Substitutions in an antibody Fv modelled against a Hydrogenobaculum phage protein

Target, a phage protein from unclassified Hydrogenobaculum (possibly one domain of it): MEKLELPKDIKDKILATCVNKVLCLEAMKYVYLVKKDDGTLDVAEEFDNIDYHALWFVVLSVVNKARRLLRGESIEDI

Starting Fv, numbered sequentially along each chain: VH: QVQLVQSGAEVKKPGASVKVSCKASGYTFTDLVISWVRQAPGQGLEWMGVIFSSGITEYAQKLQGRVTMTTDTSTSTAYMELRSLRSDDTAVYYCARTVLSLFTVWGQGTTVTVSS VL: DIQMTQSPSSLSASVGDRVTITCRASEDVNMFLSWYQQKPGKAPKLLIYAASKLQTGVPSRFSGSGSGTDFTLTISSLQPEDFATYYCQQYNNETTFGQGTKLEIK

Structure prediction before any mutation:
């Protein structure tokens, strides 16, 4: 599957919801879009840092916010 | 294995600027996230800000307007410049590799002394 | 800013002692709390992250516990190389550090 970078407007919206901007910016580095067989986009992550795996849920939080924005939810809802 | 080597000690007068370098080795610089943390003599640690290899920065609110962080990807070097120095800026300045706000690898520190 | 208060400011202990150091946050920081060790003239070293997770290469005599506002670093059997200053760091918001706890040999 082809990995695509999150669009800038999605990143900006996610960042606006974050209490810790630095943590949020770092987590976004592991999050990307994939093109599904039906041509639609989904959100995936590639957090394989075994040393800090206990913080994987931070990356998942960004995944969830990105999915909600792609479904059309507003910044206030996420 | 990442190693961070910083530039040497600096002595400055109030009102001057200082620019400290932090050279990374043993790592692909394109993923590097570097924070700067300082420590005044006999005092604790103070986070100053962070720079991503992309050029994105976040600065500590207290230092906004006086600090600039940059990178040079061709030399794998991060820079921190602090302007309008005051005597209470006297400190050891550290760069640190940052992973999810954890400071995982530290430079050796650069002593900056600001005196009249 | 979230204020981090460490206790005690300093303590003396003997090799083999069990030592506890506390860190209290002025507001809930969840599990976003790390501990660092710093020896004189050296950079800090990460010991514990995510409140309780041991950094690679750190001896198992170090452990961390707590969540929310109250956190503890424990050294189960103090060794000569453990005499240092210890700092907590919250990263639930813009990073702030505790003021440090100096651990000295008795």
């Amino acid at each position: 599957m082809e990995k695509l970078e999150l669009p800038k407007d999605i990143k900006d919206k996610i960042l606006a919801t974050c209490v810790n901007k630095v943590l949020c910016l770092e987590a976004m580095k592991y999050v990307y879009l994939v093109k599904k067989d039906d041509g639609t986009l989904d959100v995936a992550e590639e957090f394989d840092n075994i040393d800090y795996h206990a913080l994987w849920f931070v990356v998942l939080s960004v995944v969830n916010k990105a999915r909600r924005l792609l479904r059309g939810e507003s910044i206030e809802d996420i | 294995q990442v190693q961070l080597v910083q530039s040497g000690a600096e002595v400055k007068k109030p009102g001057a600027s200082v620019k400290v370098s932090c050279k990374a080795s043993g790592y692909t610089f394109t993923d590097l996230v570097i924070s700067w943390v300082r420590q005044a003599p006999g005092q604790g640690l103070e986070w100053m800000g962070v720079i991503f290899s992309s050029g994105i920065t976040e600065y500590a609110q207290k230092l906004q307007g006086r600090v600039t962080m940059t990178t040079d990807t061709s030399t794998s070097t991060a820079y921190m410049e602090l302007r309008s120095l005051r005597s209470d800026d006297t400190a050891v300045y550290y760069c640190a590799r940052t992973v999810l706000s954890l400071f995982t690898v530290w430079g050796q520190g650069t002593t900056v002394t600001v005196s009249s | 800013d979230i204020q981090m208060t460490q206790s005690p400011s300093s303590l003396s202990a003997s090799v083999g002692d069990r030592v506890t150091i506390t860190c209290r946050a002025s507001e809930d920081v969840n599990m976003f709390l790390s501990w660092y060790q710093q020896k004189p003239g050296k950079a800090p070293k990460l010991l514990i992250y995510a409140a309780s997770k041991l950094q690679t290469g750190v001896p198992s005599r170090f452990s961390g516990s707590g969540s929310g506002t109250d956190f503890t670093l424990t050294i189960s059997s103090l060794q000569p190389e453990d005499f240092a200053t210890y700092y907590c760091q919250q990263y639930n918001n813009e990073t702030t550090f505790g003021q440090g706890t100096k651990l000295e040999i008795k």

All structures and changes in binding were computed, and none was measured.

1. Should heavy T104V and light Y91E be adopted, the target was predicted to be held far more weakly. Heavy V104 still lay against target Y52 and light E91 kept the backbone hydrogen bond to target N20, although light M31 left target L55. These contacts hardly explained so large a decline, and the starting sequence remained the parent.

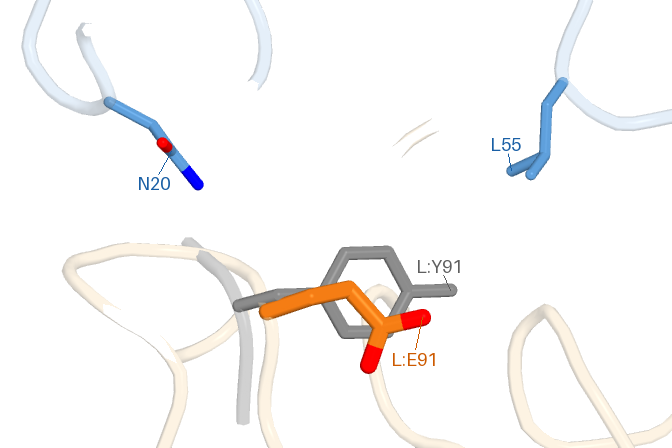
Light Y91E with target N20 and L55, showing the old side chain in gray, the new one in orange and target residues in blue. The close-ups each come from a single predicted structure, whose polar contacts are dashed; a bond that most other predictions lack is treated as absent in the text.

2. With heavy F52I and E58M, the binder appeared in the model to bind about as tightly as the parent. Both positions lie in CDR-H2. Heavy F52 had spanned target L25, E26 and K29, whereas the smaller isoleucine reached only L25. Heavy M58 kept target K21 and V22 and added L25. Gains and losses, including a few elsewhere, may have cancelled, and neither substitution was retained.

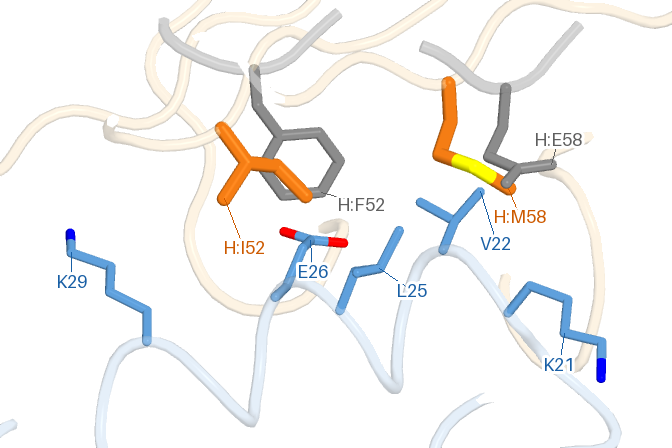
Heavy E58M and F52I with target K21, V22, L25, E26 and K29.

3. The light F32Y and Y49G mutant was predicted to be less able to bind. Light Y32 covered target L23, L55, F57 and V58, as phenylalanine had. Glycine at framework position 49 gave up the tyrosine's hydrogen bond to the target D51 backbone and its contacts with Y52 and L55. Light Q55 also lost its hydrogen bond to target Y52. Removal of the ring seemed the likelier cause, and the parent was kept.

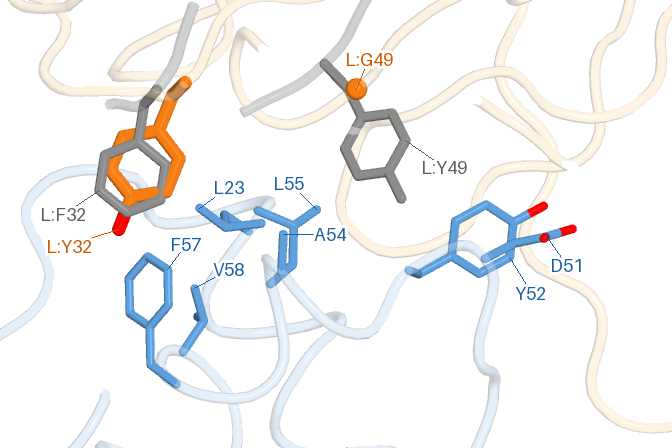
Light F32Y and Y49G with target L23, D51, Y52, L55, F57 and V58.

4. Had heavy V33L and T104H been adopted, the predicted hold on the target would have been far weaker. In the parent, heavy V33 rested against target E26 and K29, and heavy T104 against target Y52. Both replacements were larger and might have crowded these sites, but the mutant could not be placed reliably on the target and was discarded.

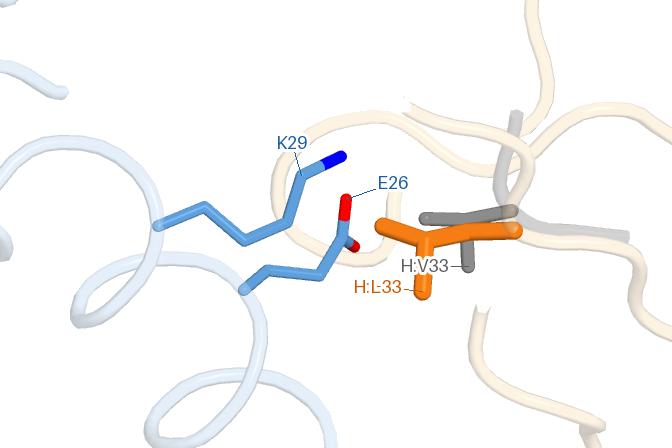
Heavy V33L, laid onto the parent's pose, with target E26 and K29.

5. With heavy D31E and V50I, modelled binding appeared about as tight as before. Heavy E31 preserved the backbone hydrogen bond to target K29, an interaction that needs no particular side chain. Heavy I50 kept target V22 and extended to E26. These conservative substitutions seemed tolerated but offered no clear advantage, so the parent was unchanged.

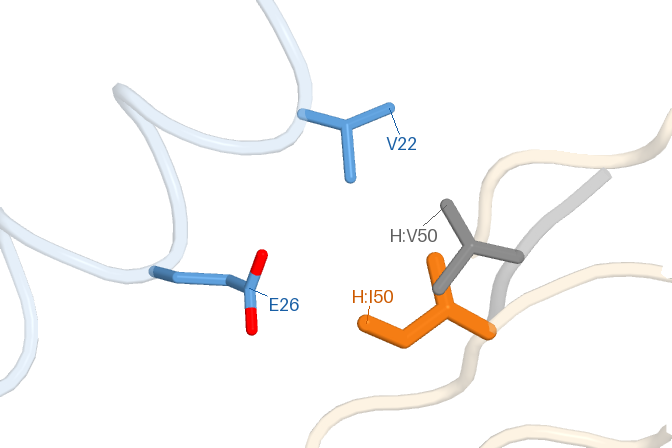
Heavy V50I with target V22 and E26.

6. Heavy D31W and L100M were predicted to leave the binder less able to bind. Heavy W31 kept the backbone hydrogen bond to target K29 and also leaned against that residue. In CDR-H3, M100 retained the leucine's contacts with target L23, E26, A27, F47 and L55 and added V58. The contacts did not account for the decline, and showed that touching more of the target need not help. Neither substitution was kept.

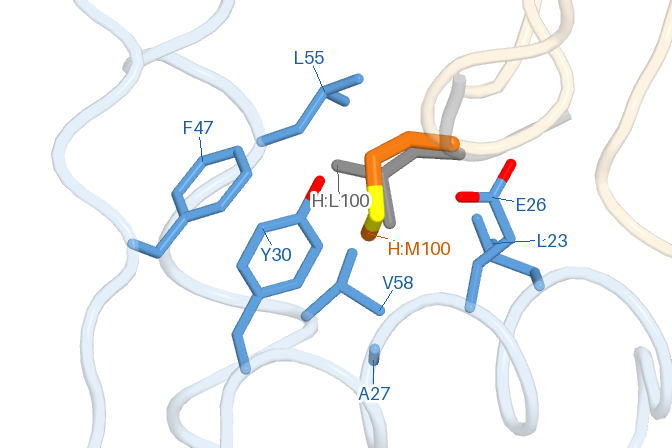
Heavy L100M with target L23, E26, A27, F47, L55 and V58.

7. Should heavy L100V and S101M be introduced, the target was expected to be held far more weakly. Heavy L100 had occupied the largely hydrophobic pocket around target L23, A27, F47 and L55, and both it and heavy S101 had formed backbone hydrogen bonds to target E26. No dependable pose emerged for the mutant. Valine may have underfilled the pocket, or methionine may have been too bulky beside it. The parent was retained.

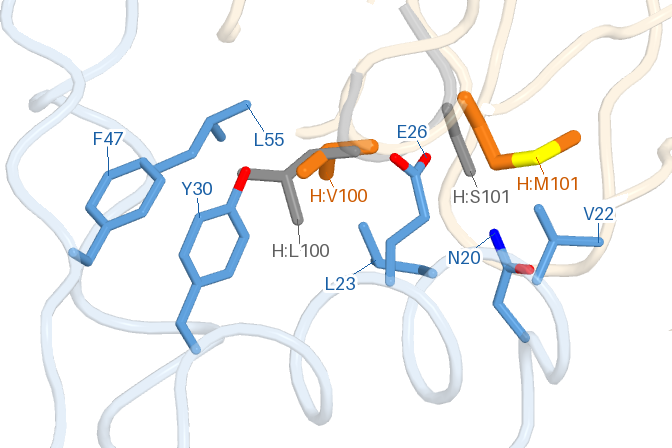
Heavy L100V and S101M, laid onto the parent's pose, with target N20, V22, L23, E26, F47 and L55.

8. With heavy V50F and light Y49K, the binder appeared by computation to bind far less tightly. Heavy V50 had contacted target V22, and light Y49 had engaged target D51, Y52 and L55. The mutant's position on the target was uncertain. Phenylalanine may have been too large where isoleucine had been tolerated, and lysine would have been a poor substitute for a ring against Y52 and L55. Both were dropped.

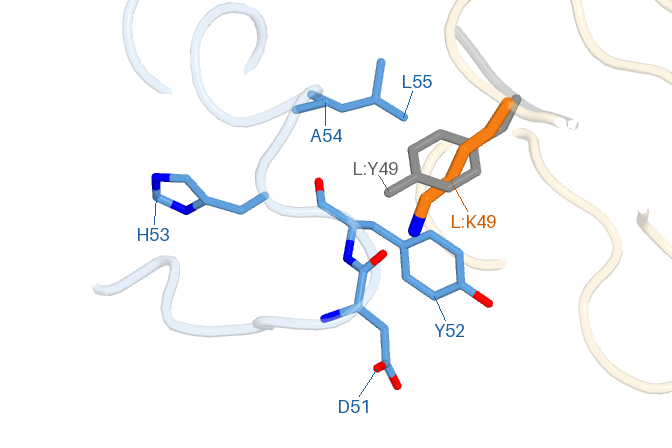
Light Y49K, laid onto the parent's pose, with target D51, Y52 and L55.

9. The heavy L100I and light Y49F mutant was predicted to be far less able to bind. Although both substitutions were conservative, no reliable complex was obtained. Isoleucine branches closer to the backbone than leucine and may have fitted the pocket at target L23, F47 and L55 poorly. Phenylalanine lacked the hydroxyl available to light Y49 for bonding to the target D51 backbone. The two effects could not be separated, and the parent stood.

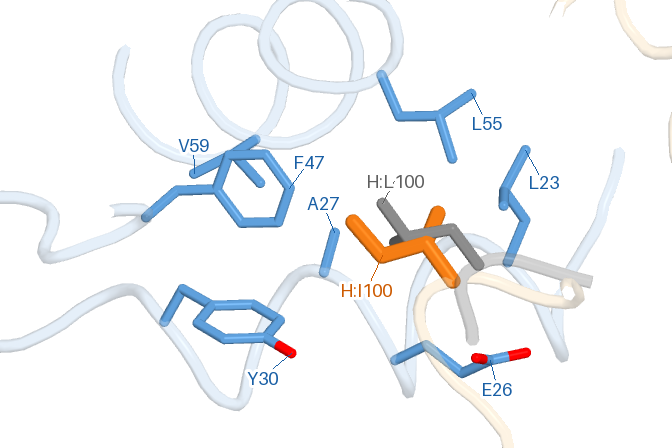
Heavy L100I with target L23, E26, A27, F47 and L55.

10. Had heavy E58F and light A50I been adopted, the target would have been held more tightly, by prediction. Heavy F58 kept target K21 and V22 and added L25. In CDR-L2, light A50 had only grazed target L55, whereas isoleucine lay against both L55 and F57, which light M31 no longer touched. Greater burial of nonpolar surface plausibly helped. However, heavy M58 had reached the same residues in mutant 2 without a net gain, so that reach alone was no explanation. This mutant became the parent sequence.

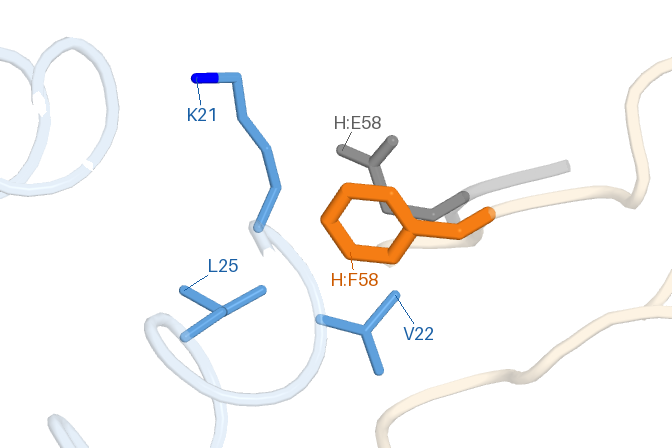
Heavy E58F with target K21, V22 and L25.

11. With heavy L100F and light K53F, the binder appeared in the model to bind more tightly. Heavy F100 preserved the leucine's contacts and its backbone hydrogen bond to target E26, and additionally reached Y30, V58 and V59. Light F53 lay against target A54, as lysine had. Heavy S101 gained a hydrogen bond to target N20, while heavy V33 and V50 lost their contacts. Fuller occupation of the pocket by an aromatic ring was a reasonable explanation, though it was not isolated. Both substitutions passed into the parent.

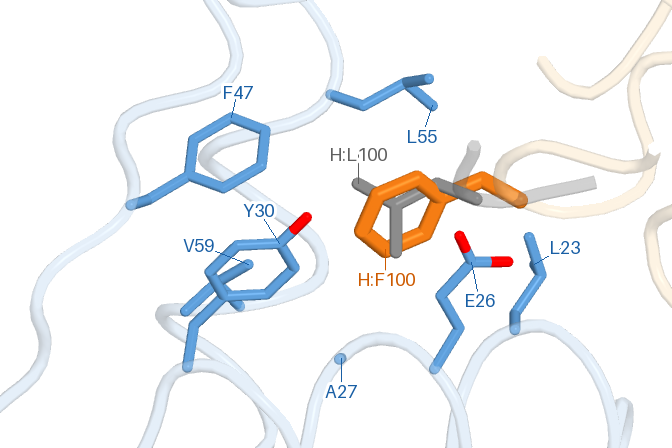
Heavy L100F with target L23, E26, A27, Y30, F47, L55 and V59.

12. Heavy F100N and light Y49T were computed to leave the binder far less able to bind. Asparagine put a small polar group where the ring had filled the hydrophobic pocket. Threonine was probably too short to reproduce the contacts of light Y49 with target Y52 and the D51 backbone. The mutant had no trustworthy pose and was set aside.

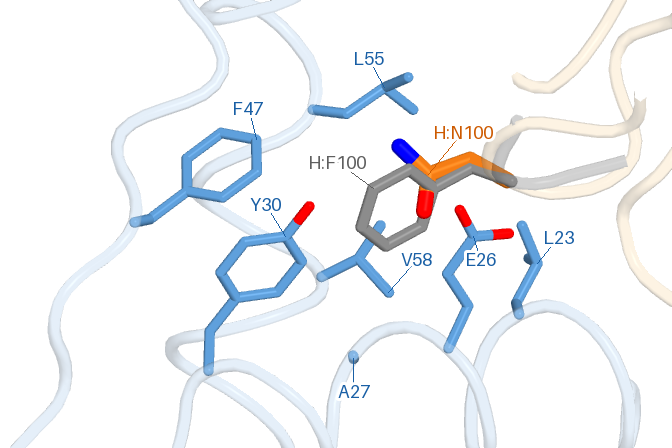
Heavy F100N, laid onto the parent's pose, with target L23, A27, Y30, F47, L55 and V58.

13. Should heavy F100A and L102I be adopted, a far weaker hold on the target was predicted. Alanine would have left most of the pocket empty, and isoleucine altered the shape of a side chain that had rested on target Y52. The binding arrangement could not be modelled with confidence. Loss of the ring was the more obvious suspect, and the parent was kept.

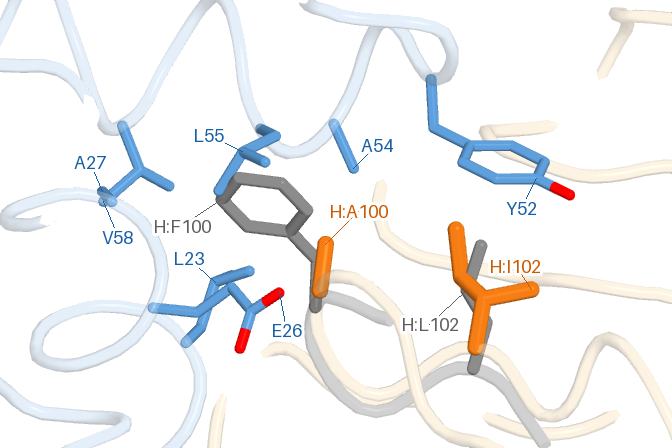
Heavy F100A and L102I with target L23, E26, A27, Y52, L55 and V58.

14. With heavy V99Y and light N92Y, predicted binding appeared tighter. Heavy V99 had touched only target Y52, whereas tyrosine lay against Y52 and L55 and formed hydrogen bonds to Y30 and N49. A ring with a polar tip seemed well suited to this mixed surface. In CDR-L3, light N92 had scarcely reached target V19 and N20, but Y92 settled against V19. Light Y49 also moved its hydrogen bond from the target D51 backbone to that of H53. Both substitutions were carried forward, their separate contributions unresolved.

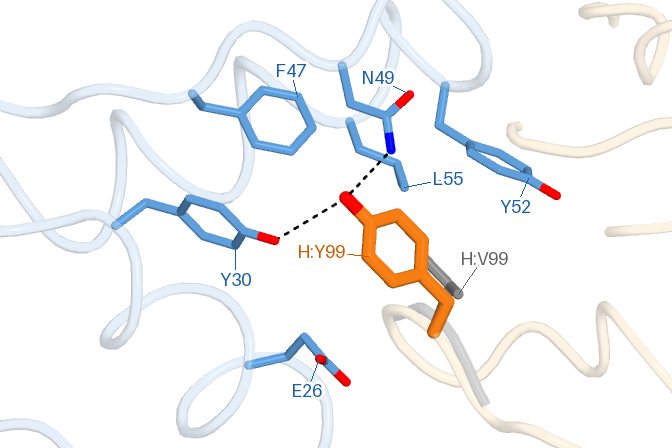
Heavy V99Y with target Y30, N49, Y52 and L55.

15. The heavy L102G and light F32W mutant was expected to be far less able to bind. Glycine removed the side chain that had covered target Y52 and L55 and may have loosened CDR-H3. Tryptophan may have been too large for the site of light F32 against target L23, F57 and V58. No convincing pose was available to test either idea, and the parent was retained.

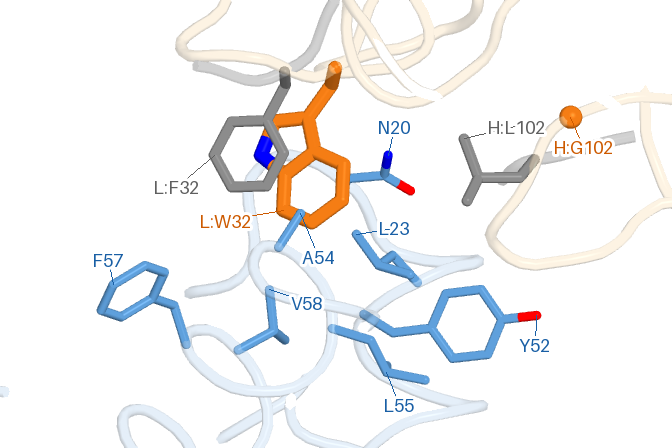
Light F32W and heavy L102G with target L23, Y52, L55, F57 and V58.

16. Had heavy T98R and S101L been adopted, the modelled hold on the target would have been far weaker. Heavy T98 had only brushed target V22 and E26, and both new side chains pressed against V22. Heavy L101 lost the serine's hydrogen bond to target N20. Hydrogen bonds from heavy Y99 to target Y30 and from light Y49 to the target H53 backbone also disappeared. The added bulk may have displaced CDR-H3, and neither substitution was kept.

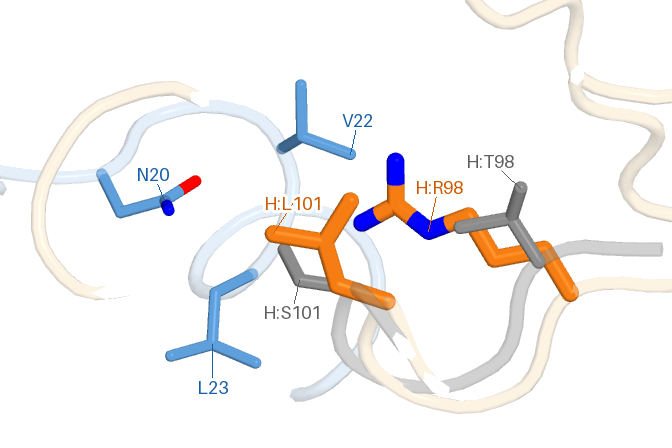
Heavy S101L and T98R with target N20, V22 and L23.

Mutant 14 was the best design overall and was predicted to bind far more tightly than the starting Fv, with a confidently modelled interface. It carried heavy E58F, V99Y and L100F, and light A50I, K53F and N92Y.

Final sequence: VH: QVQLVQSGAEVKKPGASVKVSCKASGYTFTDLVISWVRQAPGQGLEWMGVIFSSGITFYAQKLQGRVTMTTDTSTSTAYMELRSLRSDDTAVYYCARTYFSLFTVWGQGTTVTVSS VL: DIQMTQSPSSLSASVGDRVTITCRASEDVNMFLSWYQQKPGKAPKLLIYIASFLQTGVPSRFSGSGSGTDFTLTISSLQPEDFATYYCQQYYNETTFGQGTKLEIK

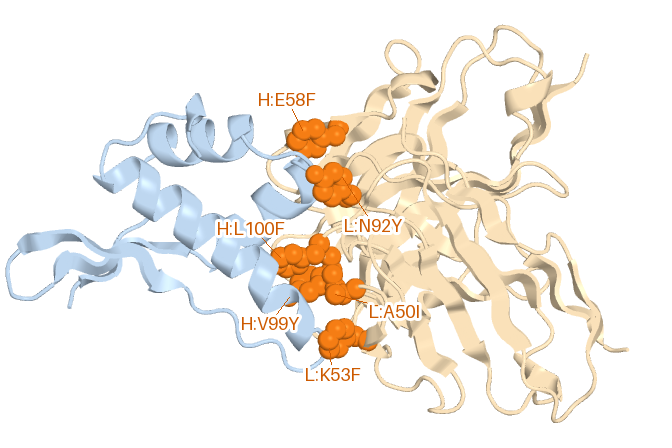
The whole final complex, with the target in pale blue, the binder in pale orange and side chains that differ from the start as orange spheres.

Taken together, the predictions favored an interface centered on CDR-H3, with phenylalanine at heavy 100 filling the pocket lined by target L23, A27, Y30, F47, L55, V58 and V59. Beside it they favored tyrosine at heavy 99 for target Y30 and N49, a small polar serine at heavy 101 for target N20, and leucine at heavy 102 against target Y52 and L55. Light Y49 supplied both a ring and hydrogen bonding along target Y52 to L55, and light F32 covered target L23, F57 and V58. At the periphery, hydrophobic or aromatic side chains were favored at heavy 58 (target K21, V22 and L25), light 50 (target L55 and F57), light 53 (target A54) and light 92 (target V19).

The predictions disfavored small, polar or β-branched residues at heavy 100, added bulk at heavy 101, and every replacement tried at light 49 and heavy 102 and 104. Because all substitutions were made in pairs, each of these preferences remained an inference.